Minibinder mutations against 2-C-methyl-D-erythritol 2,4-cyclodiphosphate synthase

The target, from Kosmotoga olearia: MYRVGIGFDAHPLEANKKGLYLGGVKVSEEYSSIGHSDGDALIHAIVDAILGATNAGNIGIWFPENEENRGRRSTEFLEIIRKKILAGKYEILNIDSVIIIDKVRMNPHIENIRLKLARILGISKGNINVKPKSGNTLYGNSVSVYAVCMLKKVGT

The starting binder, 67 residues: HETEEERRRRLREELLREFEEFRASLVPMNDAANALGGEGAERGIERVYRIAKAFAASNMRQMAAVN

Here is the predicted structure of the unmutated complex.
């Protein structure tokens, strides 16, 4: 039994020294996401894709914007989803993602992002694609991410 | 009379709503494909995966044109 899910997330960026995280990797010292958590749009999109594929709600239900989650790392959210949704129930066959961002050159970070996500999820990095694209200045000061996943239900 | 900023916000919200509606529709699409069984389920899920990727790419292009 196979299941497909999609996720999307986007954040405005602001110029500061807090850092921008995508896939748990700091990709900029000059910009950060505006958001309640660490604003990691790639992890958020992946979490939403997995929750959608498993009919388990959405990221807002699991990780609401409250005081408990203020400033939490999105890698924690992904680990919780691995443990509660995936472990013993689903195998990830593929994750395909697109990051649209103009303010940060992404290519130097892609391999580290794939490795970090693969380690958190306990899968081969060969099953995680992360494709940066320019918005040709149309996206301005923002980052947008789509993720699509394919899961296989493991046996009883 | 709607300002350009108000128009962009309205269109952006429409694209996000369409995204969430499509995301929800994948549940019955997954179920229908798996109900075919065997190789039918595998082929059906491959089709669902292609549709989902095409939708995400199209929605992103439309979002870019609004921003």
């Amino acid at each position: 039994m196979y299941r497909v899910g999609i996720g999307f997330d986007a954040h405005p960026l602001e110029a500061n020294k807090k850092g921008l995280y995508l896939g748990g990797v700091k990709v900029s010292e000059e910009y950060s996401s505006i958001g309640h958590s660490d604003g990691d749009a790639l992890i958020h999109a992946i979490v939403d894709a997995i929750l959608g594929a498993t009919n388990a709600g959405n990221i807002g239900i699991w990780f609401p914007e409250n005081e408990e989650n203020r400033g939490r790392r999105s890698t924690e959210f992904l680990e919780i989803i691995r443990k509660k949704i995936l472990a013993g129930k689903y195998e990830i066959l593929n994750i395909d993602s697109v990051i649209i961002i103009d303010k940060v050159r992404m290519n130097p970070h892609i391999e580290n992002i794939r490795l970090k996500l693969a380690r958190i999820l306990g899968i081969s990095k060969g099953n995680i694609n992360v494709k940066p694209k320019s918005g040709n200045t149309l996206y301005g000061n923002s980052v947008s991410v789509y993720a699509v996943c394919m899961l296989k239900k493991v046996g009883t | 009379h709607e300002t350009e900023e108000e128009r962009r916000r309205r269109l952006r919200e429409e694209l996000l709503r369409e995204f969430e509606e499509f995301r929800a529709s994948l549940v019955p699409m997954n179920d229908a494909a798996n109900a075919l069984g065997g190789e039918g389920a595998e082929r059906g899920i491959e089709r669902v995966y292609r549709i989902a990727k095409a939708f995400a790419a199209s929605n992103m292009r439309q979002m870019a044109a609004v921003n």

The binder lays two helices across a target sheet that presents hydrophobic Val4, Ile6, Phe8, Ile100, Tyr146, Val148 and Met150. Charged target residues at the site include Arg3, Asp96 and, on a helix, Asp48. All structures and effects on binding here are computed, and none comes from an experiment. Each candidate is made from, and compared with, the best design so far, called the parent.

The first candidate carries Arg43→Glu and Ala64→Gln, both in helix 2. Arg43 has no lasting contact, and Ala64 only grazes target Leu138. If these mutations were made, binding would probably be slightly improved. Gln64 reaches target Ile100 while Glu43 stays off the interface, so the longer side chain at 64 is the likelier contributor. Both are kept.

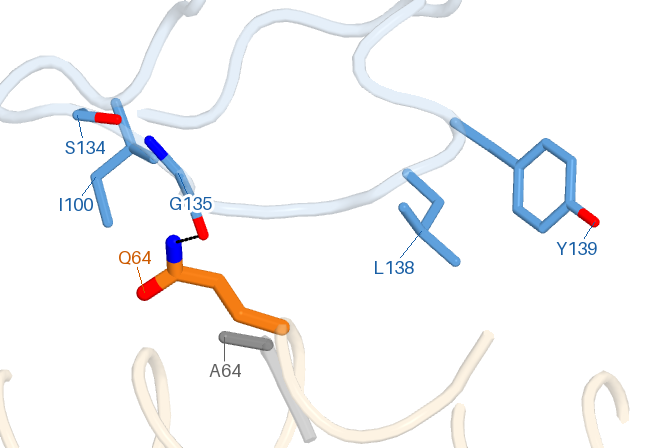
Ala64→Gln, with the old side chain gray, the new one orange, and target residues including Ile100 and Leu138 blue. Only one of the repeated predictions is pictured each time, with dashes for its possible hydrogen bonds; the text follows the consensus of the predictions, so the two can differ.

Next come Leu16→Asn and Ala32→Arg in helix 1, where Leu16 rests on target Phe8 and Ala32 has no steady partner. When they are introduced into the parent, predicted binding holds steady. Asn16 only brushes target Phe8 and Arg32 finds no partner, suggesting that the leucine's contact is a minor one. The parent stays.

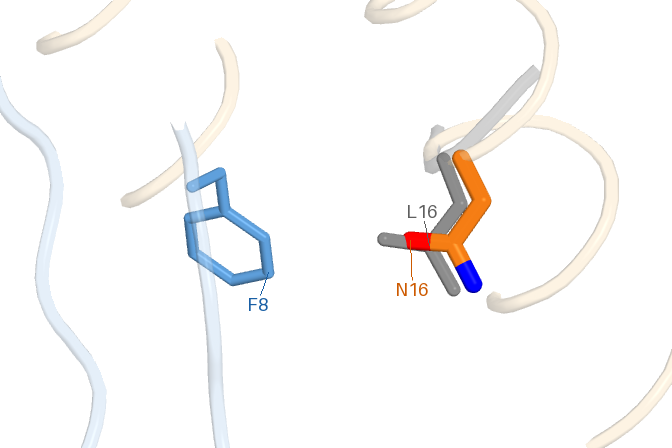
Leu16→Asn beside target Phe8.

The third candidate combines Asn30→Ser, Gly44→Ala, Glu46→Leu and Gln64→Leu. Asn30 touches target Arg3 and hydrogen-bonds to the target's Val4 backbone, Gln64 meets target Ile100, and the other two lack stable contacts. This mutant is predicted to bind more avidly than the parent. Ser30 and Leu64 preserve the old contacts, and Leu46 adds one with target Met150. Extra hydrophobic burial and a helix steadied by alanine may both help, though neither is isolated. All four carry forward.

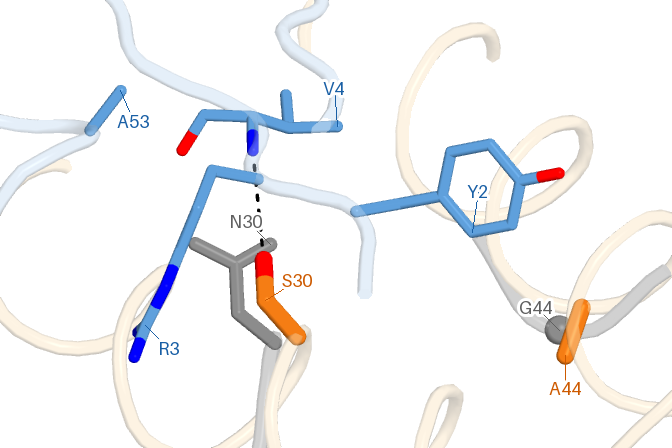
Asn30→Ser and Gly44→Ala with target Tyr2, Arg3 and Val4.

Phe22→Met and Arg23→Gln alter two helix 1 residues lying on target Ile6. Arg23 also forms a salt bridge with target Asp48 and hydrogen-bonds to the target backbone at Ile6, Asp48 and Gly57. The pair yields a binder predicted to grip slightly less firmly. Both new residues still touch target Ile6, and Gln23 bonds to that residue's backbone and to target Asp48, which may partly offset the lost salt bridge. Neither is kept.

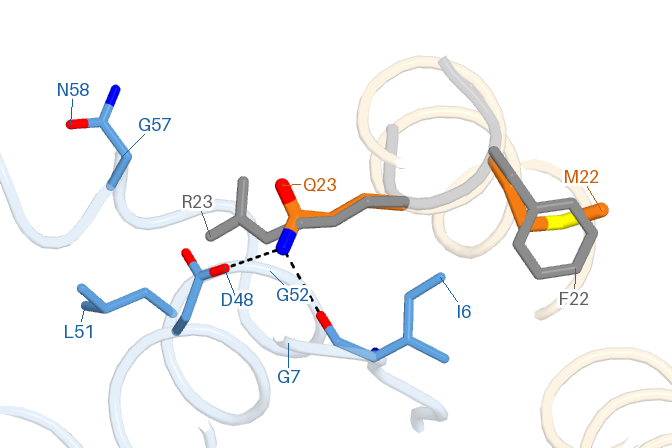
Arg23→Gln and Phe22→Met with target Ile6, Asp48 and Gly57.

Ile45→Trp and Tyr49→Asn sit in helix 2. Ile45 contacts target Tyr2 and Val4, while Tyr49 covers the target's Val4 and Val148 through Met150 and hydrogen-bonds to its Asn94 and Asp96. For this pair, the model expects binding to fall sharply. Trp45 touches more residues, but Asn49 scarcely reaches the sheet. Lost hydrophobic cover at 49, crowding at 45, or both could be responsible. The parent stands.

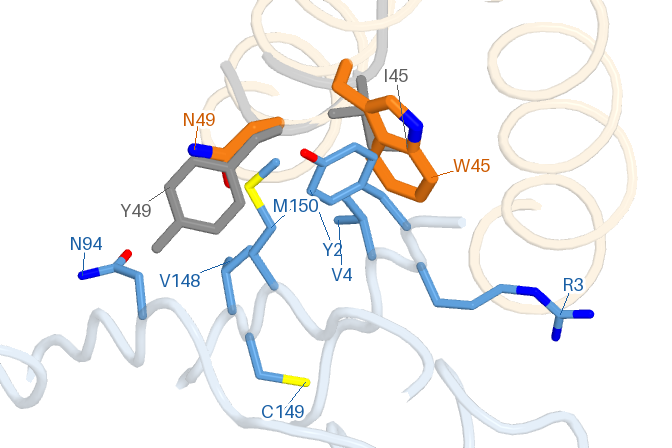
Tyr49→Asn and Ile45→Trp with target Tyr2, Val4, Val148 and Met150.

The next candidate has Phe19→Trp, Asn34→Ile, Lys53→Ile and Met60→Tyr. On the target, Phe19 covers Ile6 through Phe8, Asn34 bonds to the Tyr2 backbone, Lys53 pairs with Asp96, and Met60 touches Phe8, Ile100, Ser144 and Tyr146. If all four were made, binding would probably be severely compromised. No reliable bound arrangement emerges, so contacts cannot identify the cause. The set is dropped.

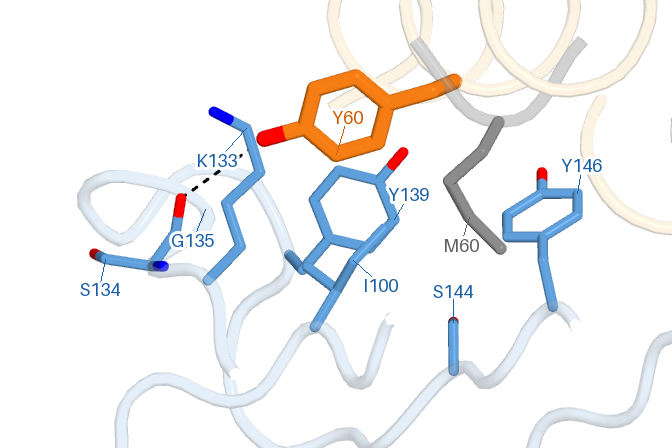
Met60→Tyr with target Ile100, Ser144 and Tyr146.

Arg23→Leu and Val27→Ser replace the binder's partners for target Asp48 and Asn55, respectively. When they enter the parent, predicted binding declines steeply. Ser27 gains a hydrogen bond to target Arg3, but Leu23 retains only packing against target Ile6. Unlike glutamine, leucine has no side-chain hydrogen bonds to offer, which plausibly explains the larger loss, although Ser27 may contribute. Both are discarded.

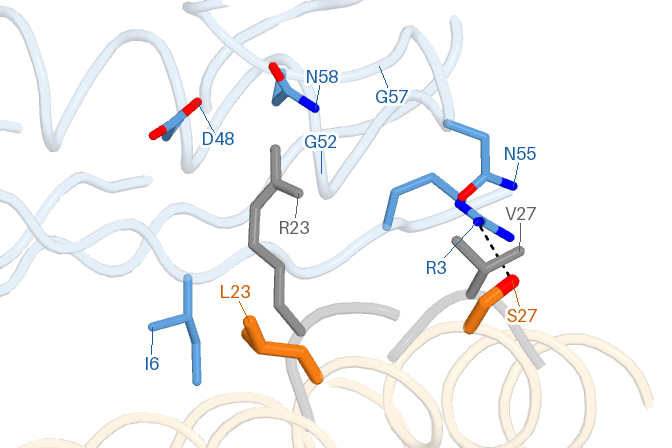
Arg23→Leu and Val27→Ser with target Arg3, Ile6, Asp48 and Asn55.

Ser30→Trp, Ile45→Tyr, Lys53→Tyr and Ala57→Leu follow. Ser30 and Ile45 lie along the target's Tyr2 to Val4 stretch, Lys53 meets target Asp96 and Val148, and Ala57 grazes target Tyr146. This mutant is expected to bind far less avidly than the parent. The model cannot place it with confidence; four larger side chains may simply be too much bulk. None is retained.

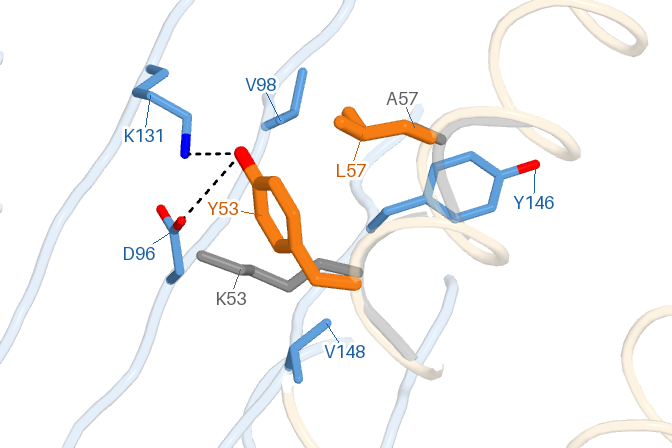
Lys53→Tyr and Ala57→Leu with target Asp96, Tyr146 and Val148.

Another candidate pairs Leu46→Phe with Lys53→Tyr, changing the contact with target Met150 and the salt bridge to target Asp96. This yields a binder modelled to grip about as firmly as the parent. Phe46 stays on target Met150, while Tyr53 spreads over the target's Asp96, Val98, Tyr146 and Val148 and hydrogen-bonds to its Lys131. These contacts may compensate for the salt bridge. The parent is unchanged.

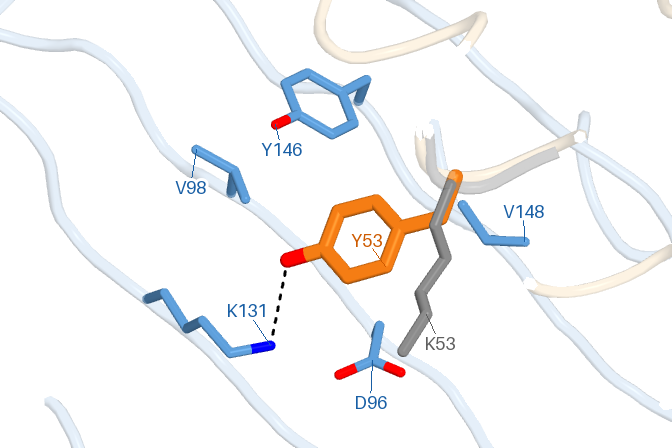
Lys53→Tyr with target Asp96, Val98, Lys131, Tyr146 and Val148.

Asn34→Tyr and Lys53→Ile replace the residues that bond to the target's Tyr2 backbone and pair with its Asp96. For these mutations, the model expects binding to fall a long way. Tyr34 touches only target Met1, and Ile53 keeps its packing without the salt bridge. Losing two polar interactions with little in return is a likely cause, though their shares are unknown. Both are dropped.

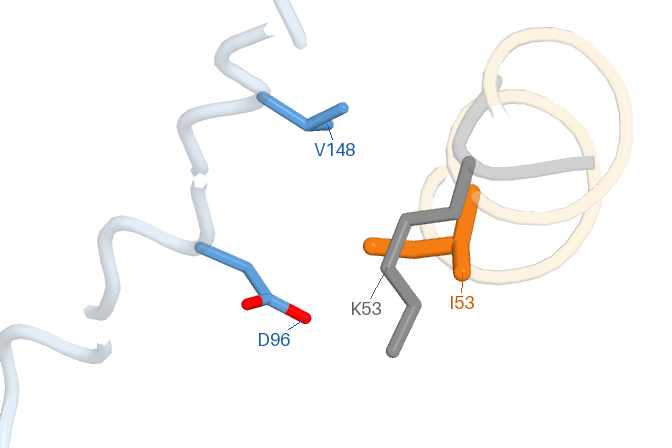
Lys53→Ile with target Asp96 and Val148.

Leu16→Phe, Asp31→Glu, Asn34→Met and Tyr49→Arg come together. On the target, Leu16 touches Phe8, Asp31 forms a salt bridge with Arg3, Asn34 holds the Tyr2 backbone, and Tyr49 covers the patch around Val4. If these were made, binding would probably be greatly weakened. No dependable complex is predicted, so blaming a charge on that hydrophobic patch, or the loss of the Asn34 amide, is conjecture. The parent stays.

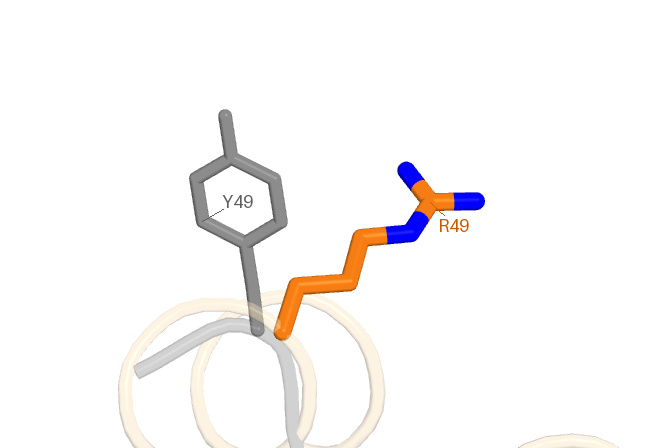
Tyr49→Arg, with the old binder laid onto the new pose and no target residue close enough to draw.

Ala57→Tyr and Leu64→Ser lie late in helix 2, where Ala57 skims target Tyr146 and Leu64 rests against target Ile100. When they are introduced, computed binding declines. Tyr57 meets target Lys133 and Tyr146, and Ser64 trades the packing for a hydrogen bond to target Ser144. A short polar residue at 64 may bury too little surface, but the added bulk at 57 could also matter. Neither is kept.

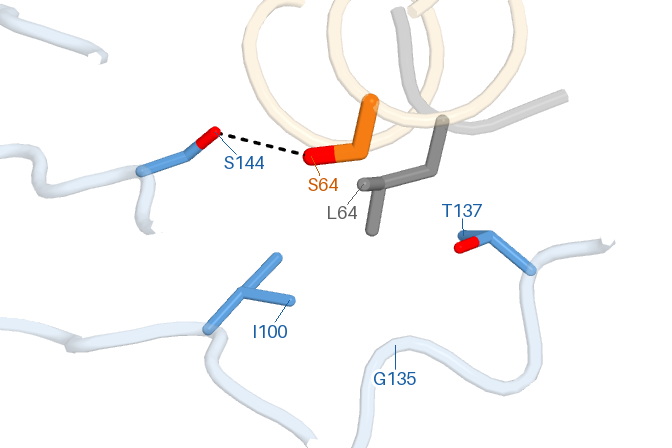
Leu64→Ser with target Ile100 and Ser144.

Ala32→Arg and Asn59→His change two residues without steady target contacts. This mutant is predicted to bind slightly more avidly than the parent. His59 lies against target Tyr146 and hydrogen-bonds to it, and the binder's Phe19 and Met60 backbone now engage the same tyrosine. Arg32 again has no partner, making His59 the likelier source of the gain. Both carry forward.

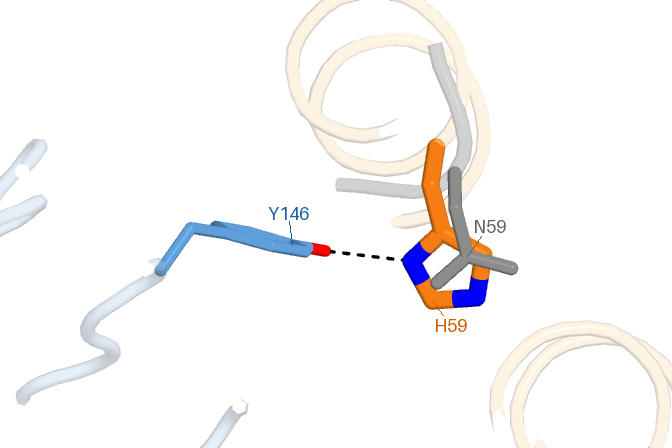
Asn59→His beside target Tyr146.

The next set is Phe19→Leu, Ile45→Leu, Ala56→Leu and Asn67→His. On the target, Phe19 covers Ile6 through Phe8 and Tyr146, Ile45 touches Tyr2 and Val4, Ala56 meets Tyr146, and the terminal Asn67 brushes Leu138 and Tyr139. The set yields a binder expected to grip less firmly. Leu56 and His67 add packing, but Leu19 loses target Gly7 and Leu45 loses target Val4, which suggests a poorer fit along that strand. The set is discarded.

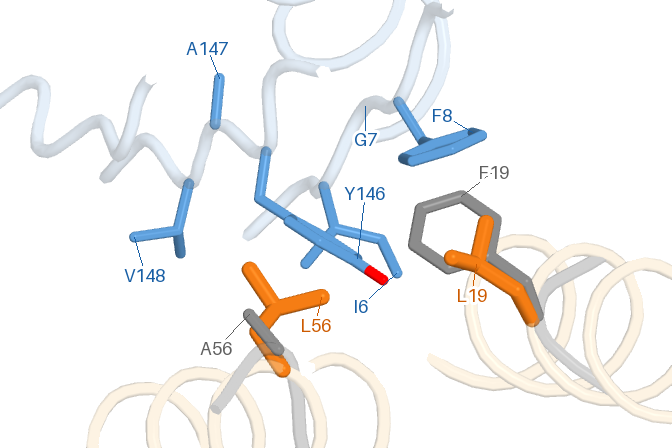
Phe19→Leu and Ala56→Leu with target Ile6, Gly7, Phe8 and Tyr146.

Tyr49→Ile and Met60→Phe alter the residue bonded to target Asn94 and Asp96 and the one lying on target Ile100, Lys133 and Tyr146. For this pair, the model expects binding to hold. Ile49 loses the hydrogen bonds but still covers target Val4 and Met150, and Phe60 stays on target Ile100 and Tyr146. Hydrophobic cover at 49 thus seems more important than the hydroxyl, unless Phe60 masks a loss. The parent remains.

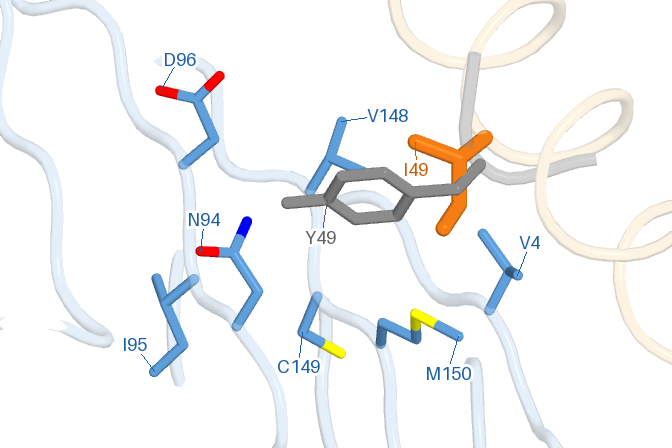
Tyr49→Ile with target Val4, Asn94, Asp96 and Met150.

Arg23→His and Asn67→Val change the salt bridge to target Asp48 and the light contact with target Leu138 and Tyr139. When they are introduced, predicted binding declines. Val67 settles against both loop residues, and His23 hydrogen-bonds to target Asp48 but lacks the salt bridge and the bonds to the target's Ile6 and Gly57 backbone. Histidine's shorter, mostly neutral side chain is the probable cause. Neither is kept.

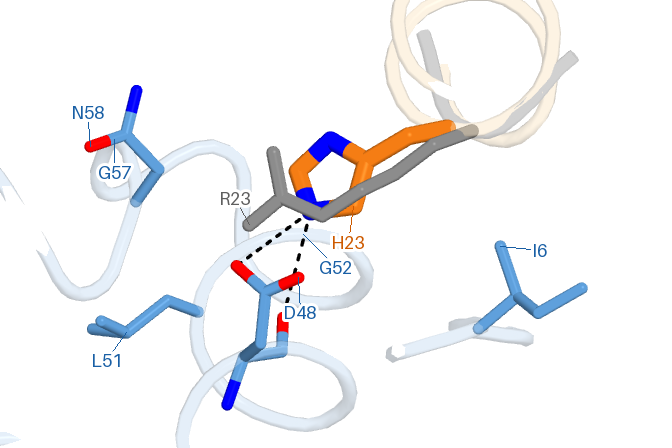
Arg23→His with target Ile6, Asp48, Gly52 and Gly57.

The best design carries Asn30→Ser, Ala32→Arg, Arg43→Glu, Gly44→Ala, Glu46→Leu, Asn59→His and Ala64→Leu. Its interface is modelled with confidence, and it is predicted to bind far better than the start: HETEEERRRRLREELLREFEEFRASLVPMSDRANALGGEGAEEAILRVYRIAKAFAASHMRQMLAVN

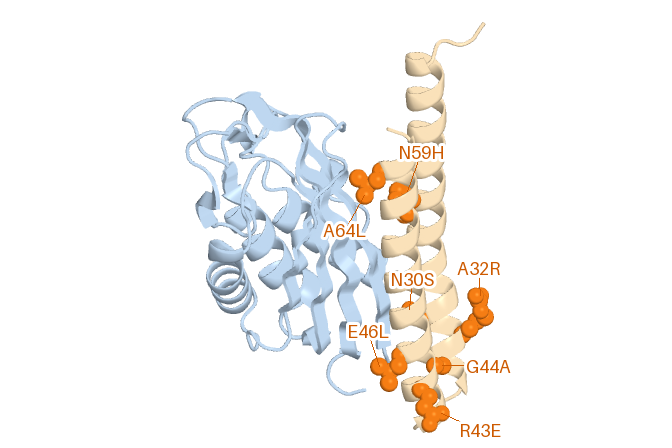
The final complex, with the target pale blue, the binder pale orange and side chains that differ from the start as orange spheres.

The predictions favor close hydrophobic cover of the sheet, secured by polar contacts, although every mutation was judged in company. On the binder, Phe19, Phe22 and Leu26 cover the strand around target Ile6, while Ile45, Leu46 and a hydrophobic residue at 49 cover target Val4 and Met150. Arginine is preferred at 23, where it reaches both target Asp48 and the backbone. Small polar side chains at 30 and 34 bond to the target backbone, and Asp31 pairs with target Arg3. Position 53 accepts lysine or tyrosine, each with a polar partner, and the favored design has histidine at 59 against target Tyr146 and leucine at 64. The predictions disfavor combinations that strip hydrogen bonds from 23 or 34, put a small polar or charged residue at 49, or crowd 45 with a large aromatic ring.